The target was a C1q domain-containing protein from a sordariomyceta fungus, or possibly one domain of it. Its site combined a strand available for backbone pairing with loops rich in hydrophobic residues.

Target sequence: MATVVPVTVNYEINQPSEGQYEVNQVAPEEPAQLNSGNRKEFSFDVKIFSCVGYYDPDTKTIGVYPKILGQQIGDGYAAGLDTGLQIQLALAVYNGSVRFNKVGNELKVYLHLKPLLPWGDSINYEGTVLHL

Starting minibinder sequence: EEEFDASEFAVMKLDLDSEEDLDKFIKQMMIQMLFESKGKSARFNLERDENGRPTSITDVETGKKVIFRYEGNTLFVFKV

Computed backbone of the complex, before any changes:
């Protein structure tokens, strides 16, 4: 039922000389953001993951711009408020999802990231990002 | 074998005869170290033993280090 989109983070690994490596997170192209006077904005930050977003009451849509280490991943994602939005996250050493949906008069977020390496810690978060 | 203090360690099951699998693991370790440094980029030094197997990764700017030890078919990874 929810709008589901995949997103990945790309890394560039270069070896300029023997035994020396440079690792860079590759930034995607960013789309232009449209602002309206009626949008309610939100943000949150949980460890490596952060997000800025909005609710547009005129169109009853939510938009989100997920970020890893402060750098936007993907081009921004939108869904109807009553539909909800789930972003599948493939982050090289974490996999999981972040989901936004209406519960009562609140827009709630559910973040779950599972590490791919054995000693890593899971990241789990549930919260309210807006009172609608 | 030199003494070191590790904050964490892990036991990894890899095909240690597969250079491709080991290379993939080392690159994943570098990405994880980048995440832990909260940076968008990082530089690393990789040390190898006489057989070419990785023995450590050091973040050039922070000095944080991961050490690899091999016992039979088992890989031990230590965060220093």
């Amino acid at each position: 039922m929810a709008t589901v989109v995949p997103v990945t983070v790309n890394y560039e690994i270069n070896q300029p000389s023997e035994g020396q490596y440079e690792v860079n997170q590759v930034a995607p192209e960013e789309p232009a953001q449209l602002n309206s006077g009626n949008r309610k904005e939100f943000s949150f930050d949980v460890k490596i993951f952060s997000c800025v977003g909005y609710y547009d009451p005129d169109t009853k849509t939510i938009g989100v711009y997920p970020k890893i280490l402060g750098q936007q991943i993907g081009d921004g994602y939108a869904a109807g408020l009553d539909t909800g939005l789930q972003i599948q996250l493939a982050l090289a050493v974490y996999n999981g999802s972040v989901r936004f949906n209406k519960v009562g008069n609140e827009l709630k977020v559910y973040l779950h990231l599972k590490p791919l390496l054995p000693w890593g810690d899971s990241i789990n978060y549930e919260g309210t990002v807006l009172h609608l | 074998e030199e003494e070191f203090d590790a904050s964490e360690f892990a036991v990894m099951k890899l095909d240690l005869d597969s250079e491709e699998d080991l290379d993939k693991f080392i690159k994943q370790m570098m990405i994880q170290m980048l995440f832990e440094s909260k940076g968008k980029s990082a530089r690393f030094n990789l040390e190898r033993d006489e057989n070419g197997r990785p023995t450590s990764i050091t973040d050039v700017e922070t000095g944080k280090k991961v050490i690899f030890r091999y016992e039979g078919n088992t890989l031990f990874v230590f965060k220093v």

Each round altered the template, meaning the best design up to that point. All structures and outcomes were model predictions, untested by experiment.

## Round 1: position 39

Changing G to A at position 39 gave a far tighter predicted grip, and this form became the template. In this binder loop, glycine had no stable target contact, whereas alanine grazed target L69. Binder L34 also gained target V23. Alanine may have helped by stiffening the loop.

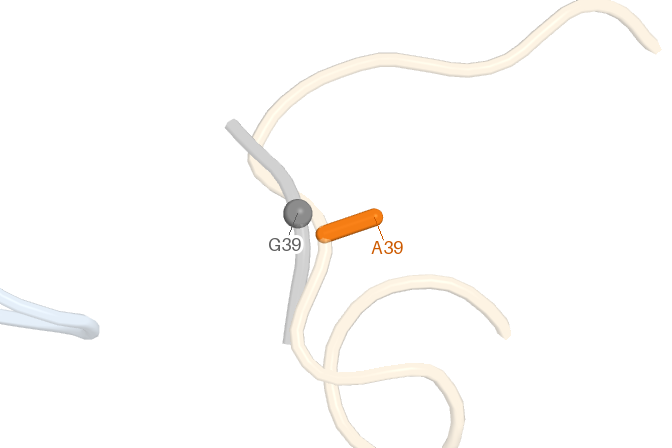
G to A at position 39, with the old residue gray and the new orange; target residues, blue in close-ups, were too distant to draw. Here and below, any dashes link polar atoms that lie close in one sampled model; a bond that most other predictions lack is treated as absent in the text.

## Round 2: position 12

With M to F at position 12, the modelled hold loosened greatly. This strand residue exchanged target P118 for L117, while binder F25 and Q28 lost L117, and Q28 lost its hydrogen bond to the target A92 backbone. The ring may have displaced these neighbours.

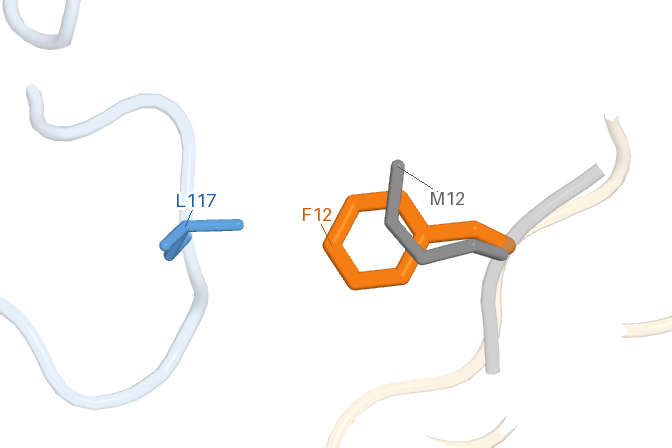
M to F at position 12 beside target L117, with the old binder superimposed on the new pose.

## Round 3: positions 31 and 79

Next to the template, the variant with I to S at position 31 and K to W at position 79 was predicted to bind far worse. Helical I31 had rested against target Y11, A92 and V93, and strand residue K79 against target W119. No reliable pose emerged. Serine plausibly left a hydrophobic patch uncovered, but neither change was isolated.

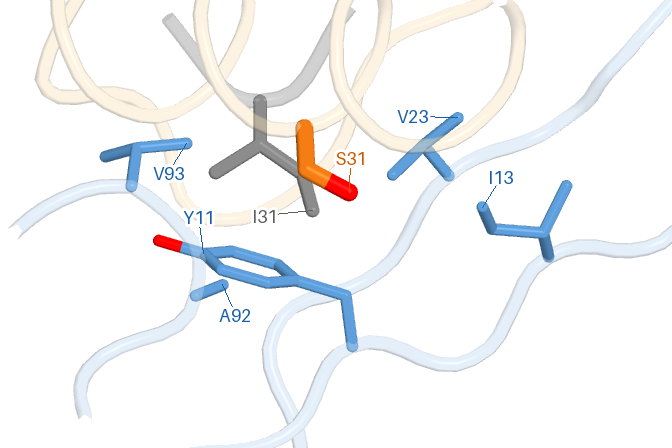
I to S at position 31, with target Y11, A92 and V93.

## Round 4: position 32

The variant with Q to I at position 32 bound far more weakly in the model. Glutamine had reached from the helix to target L117, whereas the variant could not be placed confidently. Isoleucine, which branches near the backbone, may have fitted poorly.

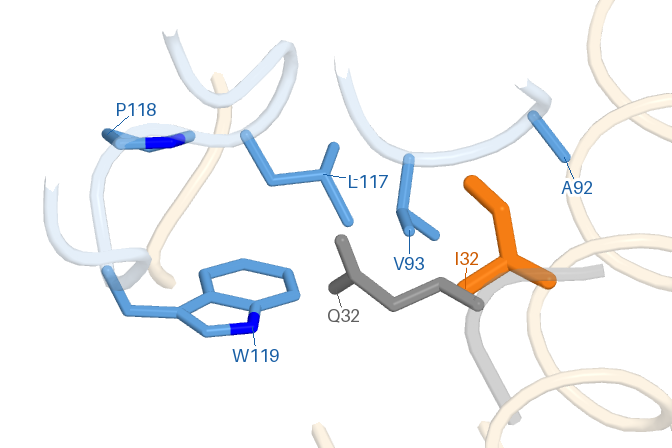
Q to I at position 32, with target V93, L117 and W119.

## Round 5: position 32

The modelled complex suggested that Q to M at position 32 greatly loosened binding. Methionine kept target L117 and added V93, while binder Q28 lost L117. These contacts did not explain so large a drop. Since methionine is unbranched, glutamine's polar amide may have mattered beyond shape alone.

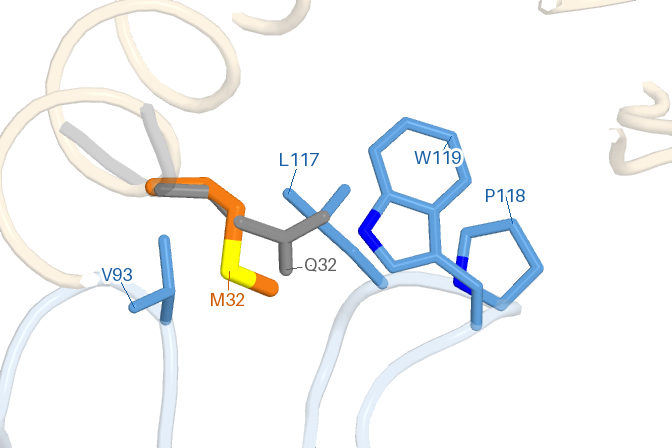
Q to M at position 32, with target V93 and L117.

## Round 6: position 31

Incorporating I to Y at position 31 sharply reduced predicted affinity. Isoleucine had nestled among target Y11, A92 and V93, and the variant had no dependable pose. Tyrosine was perhaps too bulky for this helix position.

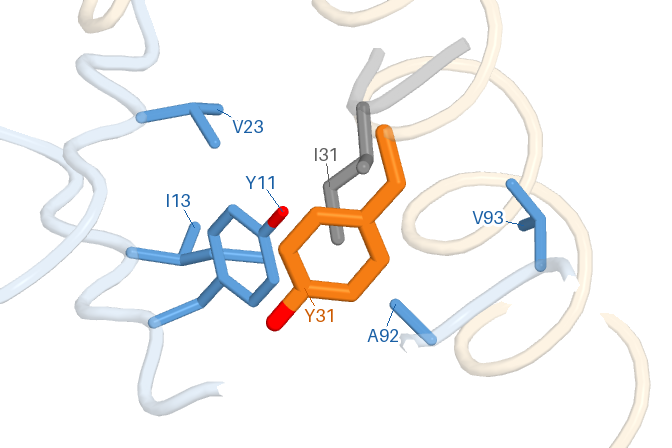
I to Y at position 31, with target Y11, A92 and V93.

## Round 7: positions 28 and 38

The form with Q to F at position 28 and K to W at position 38 was predicted to grip far less tightly. Helical Q28 had hydrogen-bonded to the target A92 backbone and touched L117, while loop residue K38 had skimmed target L69. The variant's placement was uncertain, and either ring could have been responsible.

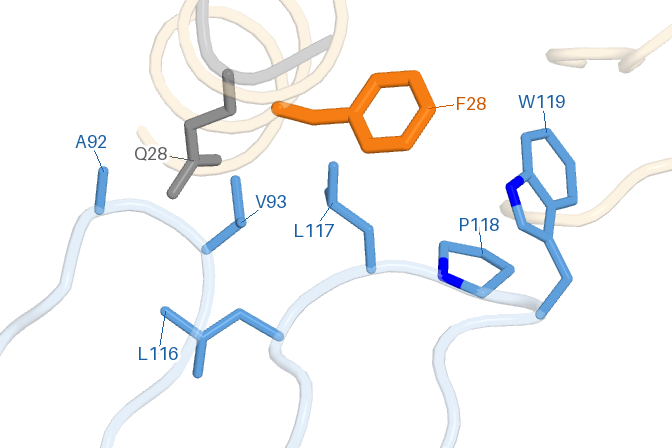
Q to F at position 28, superimposed on the earlier pose, with target A92 and L117.

## Round 8: position 43

With R to K at position 43, the computed hold was essentially unchanged, and the template kept arginine. Both side chains lay against target E22 from the binder's pairing strand, suggesting that either long, positive residue suited this acidic neighbour.

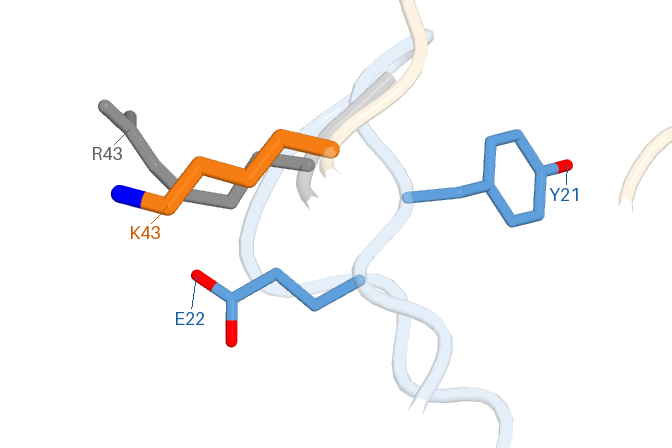
R to K at position 43, with target Y21 and E22.

## Round 9: positions 15 and 46

Compared with the template, D to N at position 15 plus L to I at position 46 gave worse predicted binding. Loop position 15 made no lasting target contact in either form. Strand residue I46 kept target Y21 and the backbone hydrogen bond to G19, but lost leucine's packing against G19. Binder A10 also lost target P118. New contacts, including a hydrogen bond from binder N45 to target Q20, apparently did not compensate.

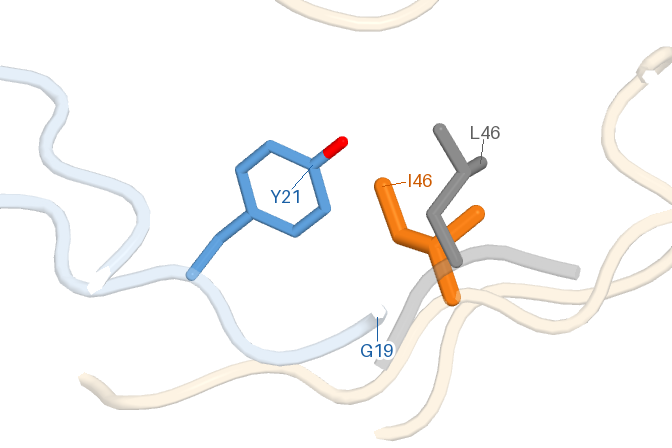
L to I at position 46, with target G19 and Y21.

## Round 10: position 40

The variant with K to T at position 40 bound more strongly in the model and became the template. This loop residue kept its backbone hydrogen bond to target Q25 and its contacts with Q25 and Q71, but relinquished L69. Binder Q28 lost target L117. The contacts did not explain the gain, though the less flexible threonine may have steadied the loop.

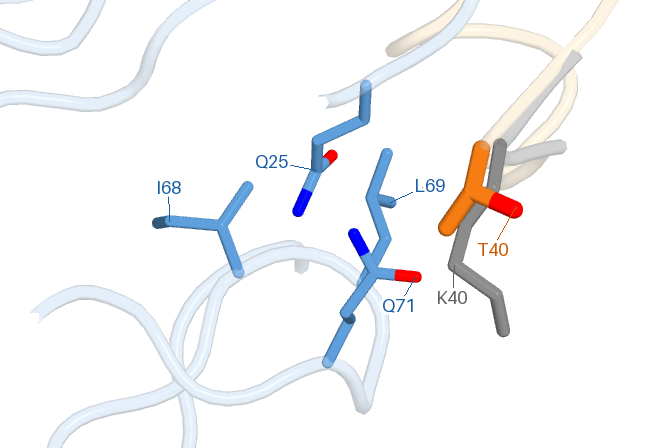
K to T at position 40, with target Q25, L69 and Q71.

## Round 11: position 12

Modelling suggested that M to W at position 12 left binding about the same, so methionine stayed. Tryptophan retained target P118 and added L116 and L117, while binder Q28 regained L117. Bulk alone therefore seemed an unlikely explanation for the result with phenylalanine, which had lost P118.

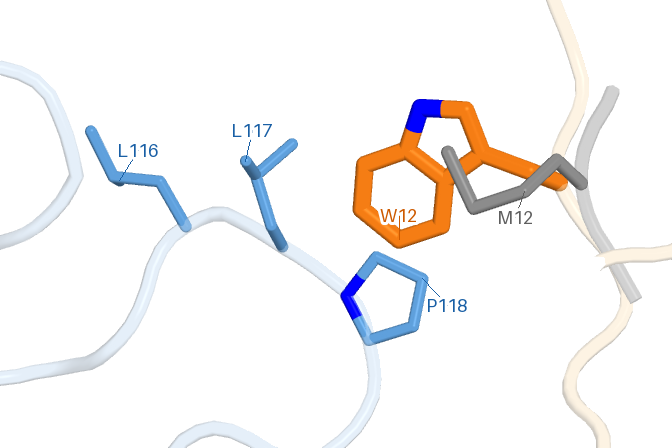
M to W at position 12, with target L116, L117 and P118.

## Round 12: positions 28 and 42

Incorporating Q to M at position 28 and A to G at position 42 boosted predicted affinity, and both entered the template. Glutamine by then only brushed target A92, V93 and L117, whereas methionine settled against V93, L116 and L117, plausibly a better match for these nonpolar residues. Glycine preserved the strand's backbone hydrogen bond to target V23. Binder L34 and F35 lost target Y11, and R43 lost target E22. Neither change could be credited alone.

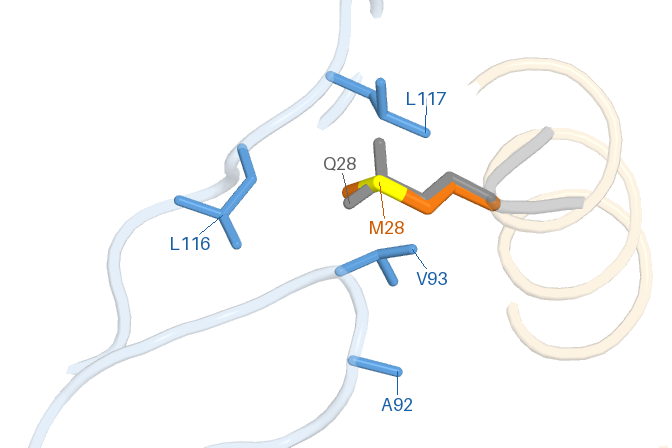
Q to M at position 28, with target V93, L116 and L117.

## Round 13: positions 32 and 45

The form with Q to V at position 32 and N to S at position 45 had a far weaker predicted grip. Q32 had contacted target L117, and strand residue N45 had grazed target G19 and Q20. No trustworthy pose was obtained. The result echoed the earlier Q32 replacements, although serine could have contributed.

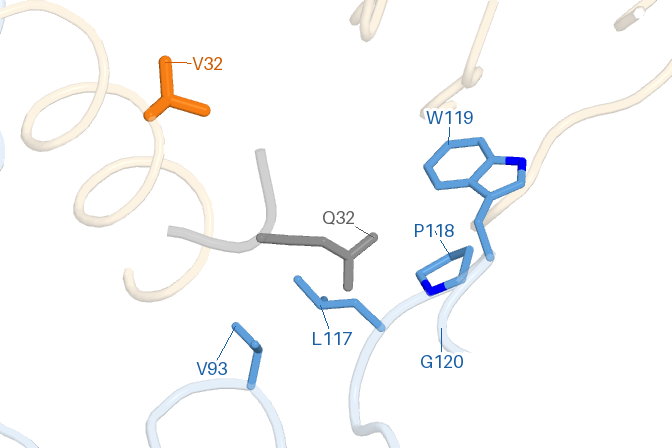
Q to V at position 32, superimposed on the earlier pose, with target V93, L117 and W119.

## Round 14: positions 28 and 77

With M to I at position 28 and V to A at position 77, the modelled hold hardly moved, and neither was kept. Isoleucine lost target L116 and only skimmed V93 and L117, while strand residue A77 still met target W119. Contacts gained elsewhere, including binder V66 with W119, may have offset the losses.

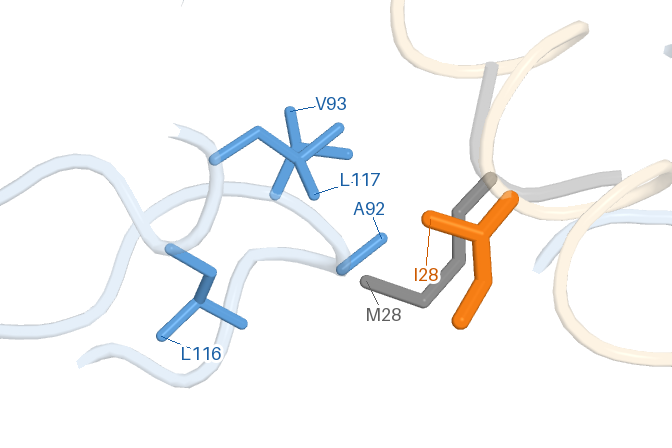
M to I at position 28, with target V93, L116 and L117.

## Round 15: positions 41 and 42

Next to the template, the variant with S to E at position 41 and G to I at position 42 was predicted to bind far worse. On the pairing strand, E41 kept target N24 but approached target E22, suggesting charge repulsion. I42 kept its backbone bond to target V23 and added packing there, while binder R48 lost its salt bridge to target E18. The changes' effects could not be separated.

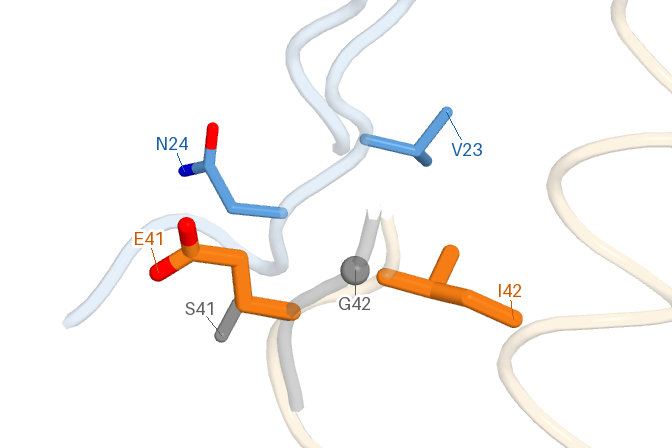
S to E at position 41 and G to I at position 42, with target V23 and N24.

## Round 16: position 8

All told, the variant with E to F at position 8 bound about equally in the model and was not adopted. This loop residue, previously without stable target contact, reached target W119, while binder K79 lost it. One contact may simply have replaced the other.

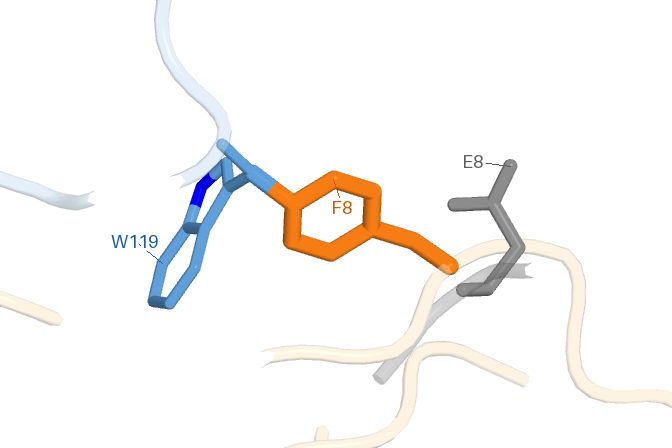
E to F at position 8, with target W119.

## Overall best design

The best design came from round 12 and was predicted to bind far better than the start, with a confidently modelled interface. It carried the new residues M28, A39, T40 and G42.

Final sequence: EEEFDASEFAVMKLDLDSEEDLDKFIKMMMIQMLFESKATSGRFNLERDENGRPTSITDVETGKKVIFRYEGNTLFVFKV

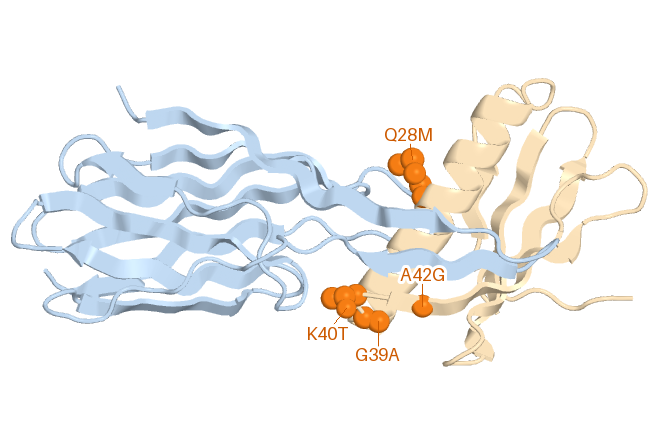
The final complex, with the target pale blue, the binder pale orange and side chains differing from the start as orange spheres.

The predictions favored a binder whose backbone at positions 40, 42, 44 and 46 paired with target Q25, V23, Y21 and G19. Along this stretch they favored alanine at 39, threonine at 40 and a small residue at 42, and accepted arginine or lysine at 43.

They also favored a largely hydrophobic helix face, with M28 against target V93, L116 and L117, I31 against target Y11, A92 and V93, and F35 against target I48, I68 and L69. Polar glutamine was nevertheless preferred at 32. Methionine or tryptophan at binder position 12 covered target P118.

The predictions argued against hydrophobic replacements for Q32, tyrosine at 31 and phenylalanine at 12. Less certainly, because these came in paired changes, they disfavored serine at 31, phenylalanine at 28 and negative charge near target E22.